Biochemist: One lysine on the target sits amid a cluster of nanobody residues. The target is ejaculatory bulb-specific protein 3-like from Agrilus: MANSTWVSFCIFFAVLTTIFAQHDIIARLQSINLDEVVNNDRLFNNFYKCLTDEGRCSKDAKSVKNLTIEIVKTKCSQCTDDEKSLIKKSLDLVKKRRPEQFKILSVKYDPEDVLDELKK

The starting nanobody is: QVQLQESGGGLVQAGGSLRLSCAASGSISSIYLMGWYRQAPGKEREFVAAITSFGKIEYADSVKGRFTISRDNAKNTVYLQMNSLKPEDTAVYYCAVDLNQYTFHYYWGQGTQVTVSS

Predicted starting complex, target first:
């Protein structure tokens, strides 16, 4: 008797925590030196392996992974214009420096091209 | 408990064509991503192409314009049409399937050999 009530409560709680975490987008992205990561093969490979579940996640890589999932799931519905601008800048940096890996991550995480719509 | 069966590999002359197939079976309710990777002797396994259940497609730059990926969701089957084959395409081609969007847990086929002679 477990209980659709407990499952419903857990689902509701998980949704609330996801919404709360998204409100810190600027702080979470600014705490990460993405320029340093994308320009260093070892650092980027470690980020990439975390994002593809092929390796352990550093605190920063896990934060980027969770943020990407949150933005895609919500279709950036709660993003401010400043947040959209920062997300777009970050994505353009990765796409420019790591185009092949960007394609793989994009097909997996963003099948509806939610993040491409931020380019406006 | 997903099983993947590749077919369609073989020996072909440069400029020729092959069509690979991979059928997924087992305890499957839906498949998010189906794709192809390849591994040449002495090299790392590399991405070739992928297609999602939403219809998003990506190709490696080295095969774009020559290879075409497609899927038949009713048969849980993915295809790779390979045209204008080059000796550099010689590799074991692996089918990859991922059931969920937000976790990378690939089921892998056993591979099918593609050999392109000049």
């Amino acid at each position: 008797m477990a209980n659709s009530t407990w499952v419903s409560f857990c689902i509701f709680f998980a949704v609330l925590t996801t919404i709360f975490a998204q409100h810190d987008i600027i702080a979470r992205l600014q705490s990460i030196n993405l320029d340093e990561v994308v320009n260093n093969d070892r650092l980027f490979n470690n980020f990439y392996k975390c994002l593809t579940d092929e390796g352990r996640c550093s605190k920063d890589a896990k934060s980027v992974k969770n943020l990407t999932i949150e933005i895609v799931k919500t279709k950036c519905s709660q993003c401010t214009d400043d947040e959209k601008s920062l997300i777009k800048k970050s994505l353009d940096l990765v796409k420019k420096r790591r185009p092949e890996q960007f394609k793989i991550l994009s097909v997996k995480y963003d099948p509806e091209d939610v993040l491409d719509e931020l380019k406006k | 408990q997903v099983q993947l069966q590749e077919s369609g590999g073989g020996l072909v002359q440069a400029g020729g064509s092959l069509r690979l197939s991979c059928a997924a079976s087992g305890s499957i309710s839906s498949i998010y991503l189906m794709g192809w990777y390849r591994q040449a002797p002495g090299k790392e396994r590399e991405f070739v192409a992928a297609i999602t259940s939403f219809g998003k497609i990506e190709y490696a730059d080295s095969v774009k314009g020559r290879f075409t990926i497609s899927r038949d969701n009713a048969k849980n089957t993915v295809y790779l049409q390979m045209n204008s084959l080059k000796p550099e395409d010689t590799a074991v081609y692996y089918c990859a399937v991922d059931l969920n969007q937000y976790t990378f847990h690939y089921y892998w086929g056993q591979g099918t050999q593609v050999t392109v002679s000049s």

What surrounds that lysine?

Structural biologist: Every structure and outcome here is predicted, with no binding measurements involved. Numbering each chain sequentially, that is target K108. Binder D98 pairs with its charge, Y32, L33 and F104 lie against it, and the backbones of N100 and T103 hydrogen-bond to it.

Biochemist: Is the Y32K, F104I candidate worse at binding than the start?

Structural biologist: Yes, it is predicted to be worse. Binder Y32 hydrogen-bonds to the target backbone at V107 and K108, whereas lysine finds no lasting partner. Binder F104 rests against target L51, T52, D53, K108 and Y109, while isoleucine only grazes D53. Either lost ring could matter.

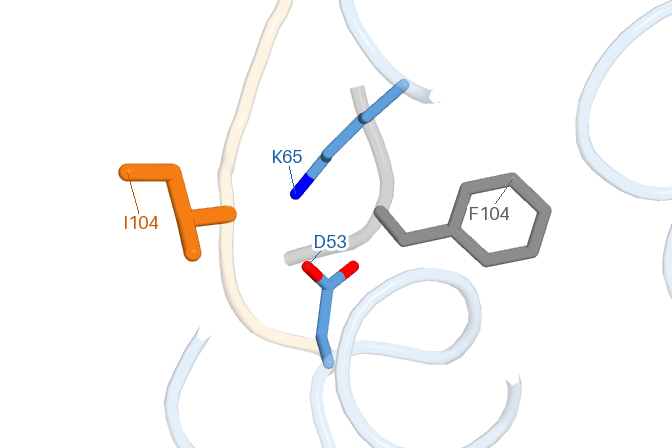
F104I near target D53 and K65, with the old binder overlaid on the new pose, the old side chain gray, the new orange and target residues blue. These views use one predicted model apiece and draw its polar contacts as dashes; the text goes by what most predictions agree on, which may be fewer bonds.

Biochemist: Is binding better after D98W, Y102E and F104H, or not?

Structural biologist: No, it is predicted to be far worse. These replace the salt bridge partner of target K108, the ring against target I69 and K73, and the phenylalanine beside target L51. No reliable bound arrangement emerges, so the new contacts are unknown.

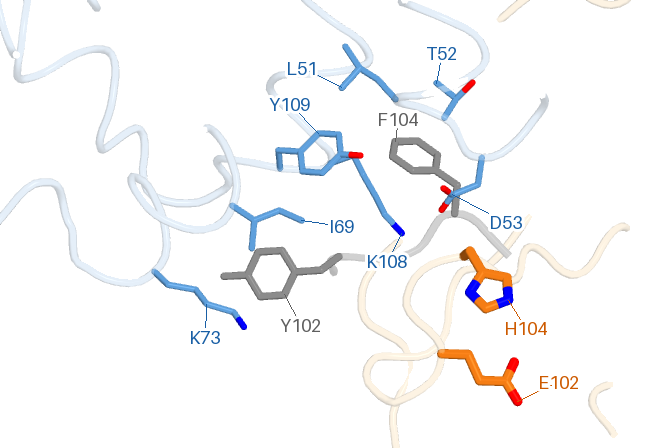
F104H and Y102E overlaid on the earlier pose, near target L51, I69, K73 and Y109.

Biochemist: Can you tell me whether Y32V, K56H and N100Y improve or worsen binding?

Structural biologist: They worsen predicted binding greatly, and the nanobody cannot be placed with confidence. Binder K56 normally hydrogen-bonds to target S106 and the D110 backbone, and pairs with D113. A shorter, mostly neutral histidine probably cannot do all that, though the other substitutions may contribute.

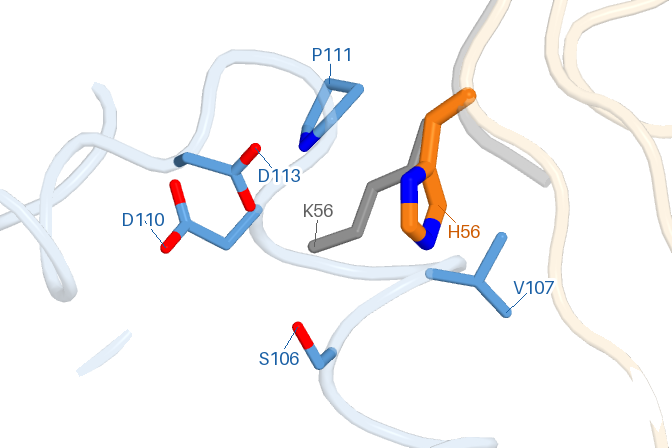
K56H overlaid on the earlier pose, near target S106, D110 and D113.

Biochemist: What happens if we go with F54Y and Y59F?

Structural biologist: Predicted binding improves, making this the running best. Binder Y54 keeps the ring contacts with target P111 and E112, while position 59 goes from brushing target K103 to making a backbone hydrogen bond with it. Neither substitution can be credited alone.

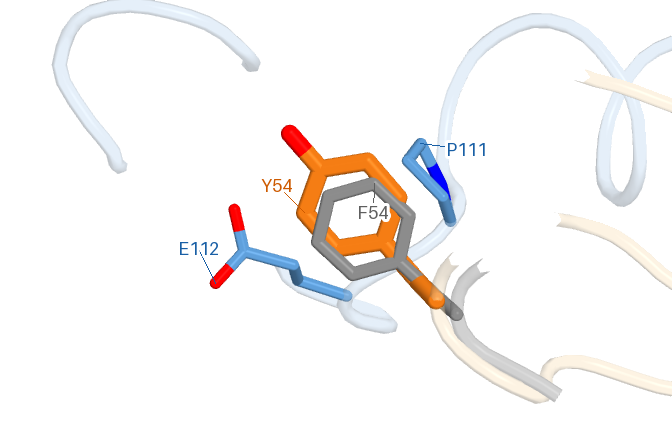
F54Y beside target P111 and E112.

Biochemist: Is the Q101V, T103P, H105Y candidate worse than the running best?

Structural biologist: Yes, far worse in the prediction, with no dependable placement. Binder Q101 ordinarily hydrogen-bonds to the target Y109 backbone, and T103 uses its own backbone to bond to target K108. Proline lacks an amide hydrogen and restricts the chain, so it may distort CDR3.

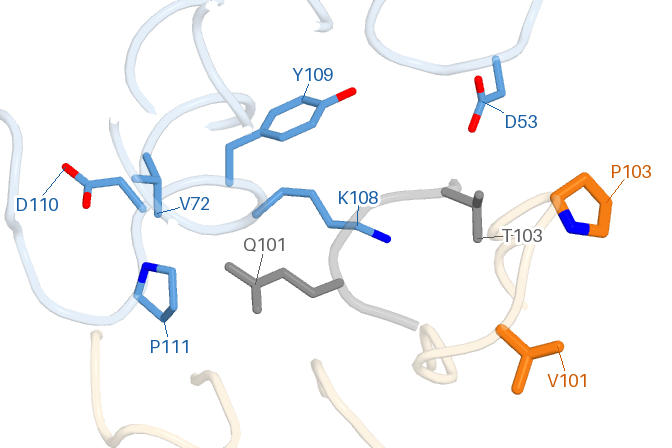
Q101V and T103P overlaid on the earlier pose, near target K108, Y109 and P111.

Biochemist: Is binding better after H105K alone?

Structural biologist: No, it is computed to be much weaker. Neither residue touches the target steadily, so the contacts do not explain it.

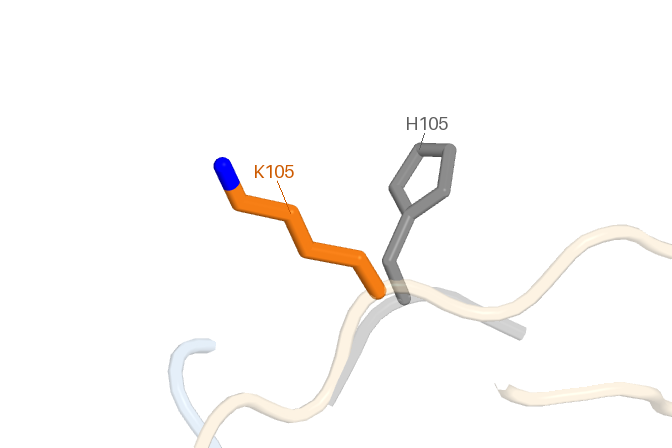
H105K, with no target residue close enough to draw.

Biochemist: Do Y32L, L33Y and Q101S improve or worsen binding?

Structural biologist: They worsen it in the model, and the nanobody shifts. Binder Y33 reaches target V107 as well as K108, but L32 and S101 lose the hydrogen bonds to the target backbone at K108 and Y109. Those bonds may help hold the orientation.

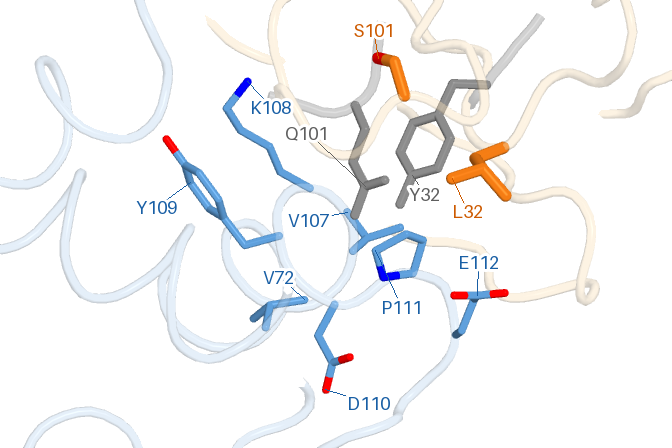
Y32L and Q101S near target K108, Y109, P111 and E112.

Biochemist: What happens with F59Y, N100E and Y102F?

Structural biologist: Modelled binding improves, and all three carry forward. Binder positions 59 and 100 keep their backbone bonds. F102 retains contact with target I69, K73 and Y109 and adds V72. Dropping the hydroxyl may suit that largely nonpolar patch, but its effect is not isolated.

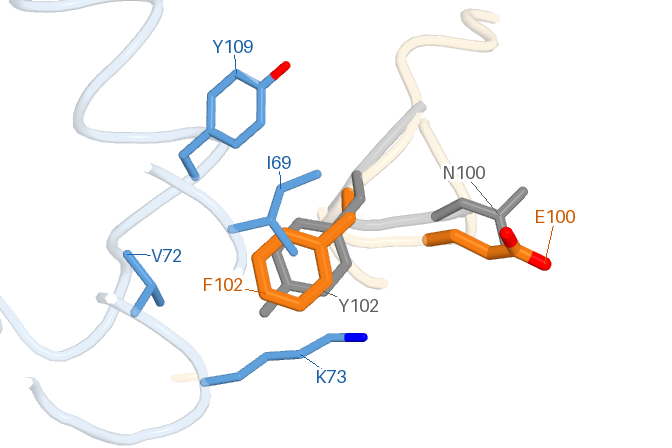
Y102F and N100E, with target I69, V72, K73 and Y109.

Biochemist: Is the Y32W, Y54F, E58D candidate worse than the running best?

Structural biologist: Yes, predicted binding is far worse, with no trustworthy complex. Tryptophan might crowd the space by target K108 and P111, and aspartate might fall short of target K103 and V107, which binder E58 touches. Y54F simply restores the starting residue.

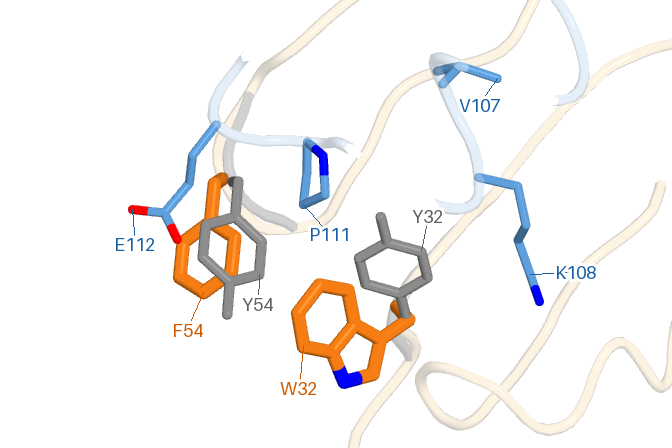
Y32W and Y54F overlaid on the earlier pose, near target V107, K108, P111 and E112.

Biochemist: Is binding better after T52N in the binder, or not?

Structural biologist: Better, yes, by prediction, and it becomes the running best. Asparagine keeps threonine's contacts with target V107 and P111 and adds a hydrogen bond to the V107 backbone, while binder Y32 loses its own bond there. The amide's longer reach plausibly explains the gain.

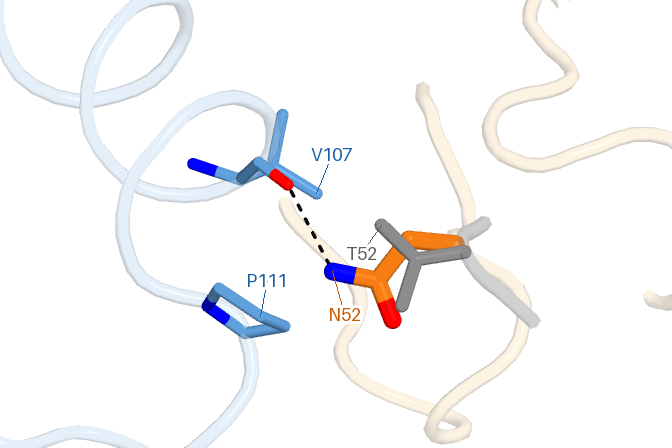
T52N beside target V107 and P111.

Biochemist: Does H105Y alone improve or worsen binding?

Structural biologist: Neither; it looks neutral in the model, so histidine stays. Tyrosine also makes no steady target contact. Since lysine does badly here, the loop may prefer a ring or tolerate positive charge poorly.

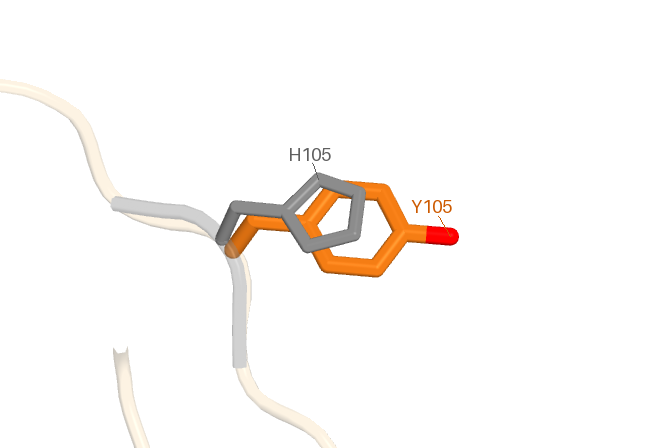
H105Y, with no target residue near enough to show.

Biochemist: What happens if we go with A50L, Y54E and F104V?

Structural biologist: Predicted binding gets much weaker. Binder position 50 trades target V107 for I104. E54 gives up the contacts with target P111 and E112 and brings a negative charge near D110. Binder V104 merely skims target D53. Lost packing and repulsion probably both count.

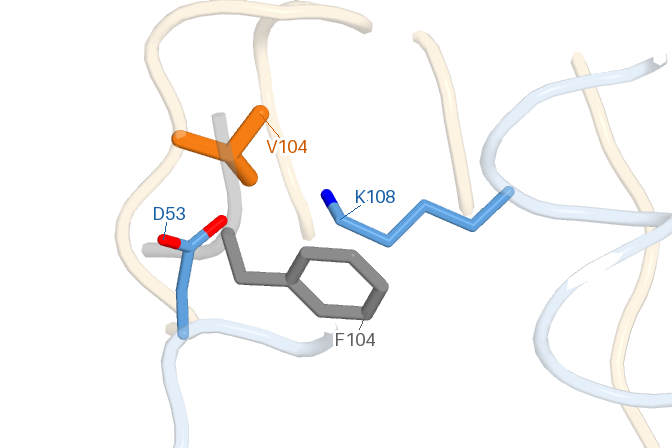
F104V near target D53 and K108, with the old binder overlaid on the new pose.

Biochemist: Is the Y32Q, N52M, Y106V candidate worse than the running best?

Structural biologist: Yes, it is expected to be far worse, and its placement is uncertain. Methionine cannot reproduce the amide's bond to target V107, and glutamine removes the ring against target K108 and P111. Binder Y106 has no steady target contact to lose.

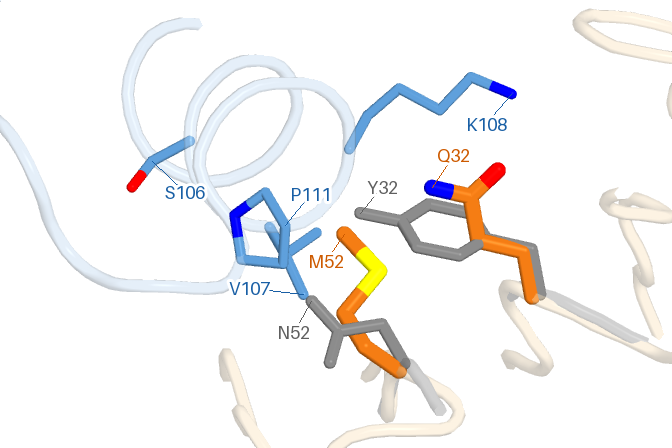
Y32Q and N52M overlaid on the earlier pose, near target S106, V107, K108 and P111.

Biochemist: Is binding better after Y32M alone, or not?

Structural biologist: No, it is predicted to be worse. Methionine still lies against target K108 and P111 but loses the hydrogen bond to the K108 backbone. That suggests nonpolar bulk cannot stand in for tyrosine's ring and hydroxyl.

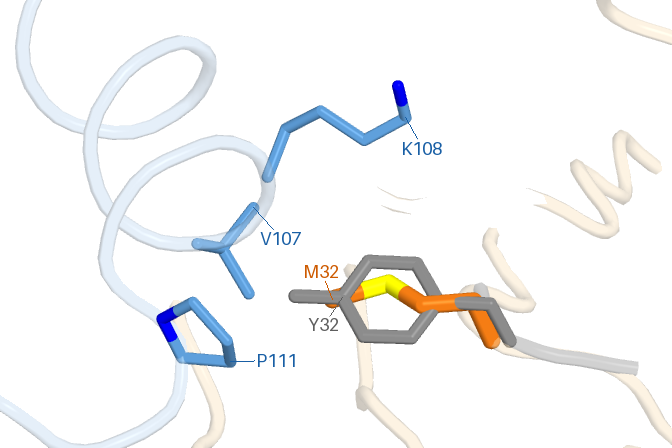
Y32M beside target V107, K108 and P111.

Biochemist: Can you tell me whether E100R in the binder improves or worsens binding?

Structural biologist: Neither; predicted binding is comparable, and glutamate stays. Both residues bond to target K108 through their own backbone, which may be why reversing the charge matters so little.

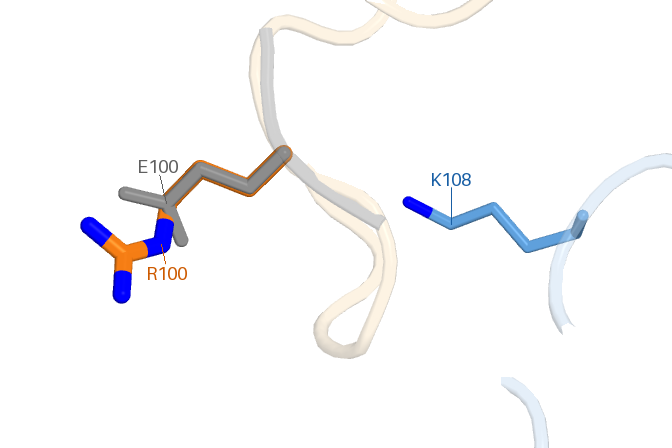
E100R beside target K108.

Biochemist: What happens with Y32T, K56S and Y106M?

Structural biologist: Computed binding weakens sharply, leaving no convincing arrangement. Serine has neither lysine's reach toward the target D110 backbone nor its charge for D113. The Y32 ring goes too, so the blame cannot be apportioned.

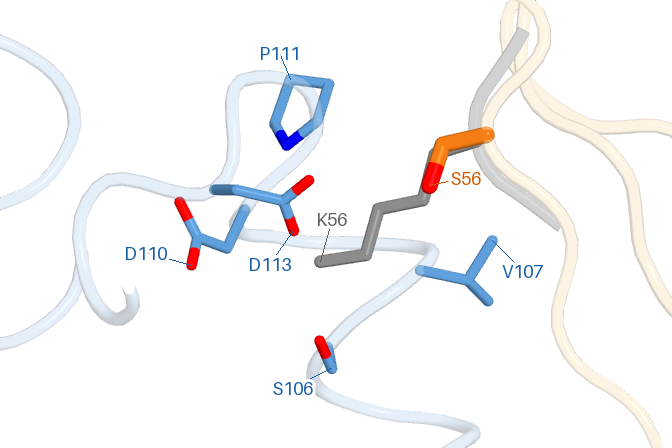
K56S overlaid on the earlier pose, near target S106, D110 and D113.

Biochemist: Is the L33M, Y59L, F104Y candidate worse than the running best?

Structural biologist: Yes, far worse as modelled. Binder M33 and L59 preserve their predecessors' contacts, but Y104 leaves target L51, T52, K108 and Y109 and lies against D53 and E54. The added hydroxyl may fit phenylalanine's niche poorly, though that substitution is not tested alone.

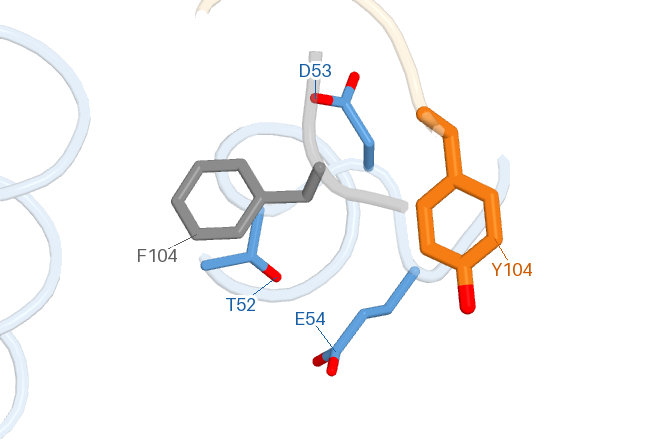
F104Y near target T52, D53 and E54, with the old binder overlaid on the new pose.

Biochemist: Which candidate is best overall?

Structural biologist: The one carrying T52N, F54Y, N100E and Y102F, with position 59 back to tyrosine. It is predicted to bind far better than the start, with a confidently modelled interface: QVQLQESGGGLVQAGGSLRLSCAASGSISSIYLMGWYRQAPGKEREFVAAINSYGKIEYADSVKGRFTISRDNAKNTVYLQMNSLKPEDTAVYYCAVDLEQFTFHYYWGQGTQVTVSS

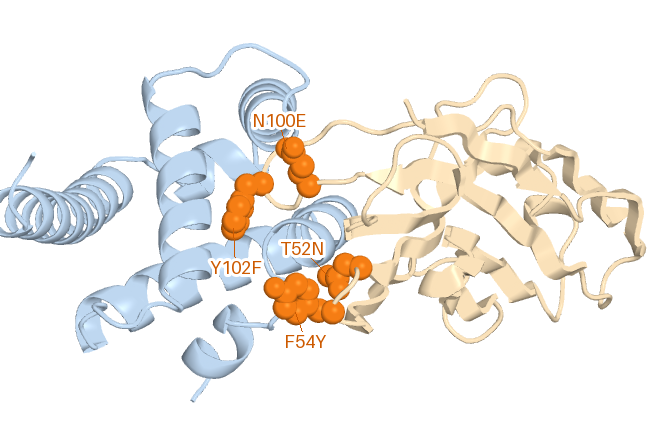
The final complex, with the target pale blue, the binder pale orange and side chains that differ from the start as orange spheres.

Biochemist: So what does this target want from a binder?

Structural biologist: The predictions favor rings and well-placed hydrogen bonds along the target stretch from S106 to D113. On the binder, that means tyrosine at 32 for the K108 backbone and asparagine at 52 for the V107 backbone, both supported by single substitutions. Combined substitutions suggest, less firmly, phenylalanine at 102 and 104 for the nonpolar patches, a ring at 54, a long positive side chain at 56 and glutamine at 101. Every improved candidate also keeps binder D98, the acidic partner of target K108.

Binder position 100 accepts either charge. The predictions argue against lysine at 105 and, more tentatively, against an acid at 54, proline at 103, and smaller or more polar replacements for F104.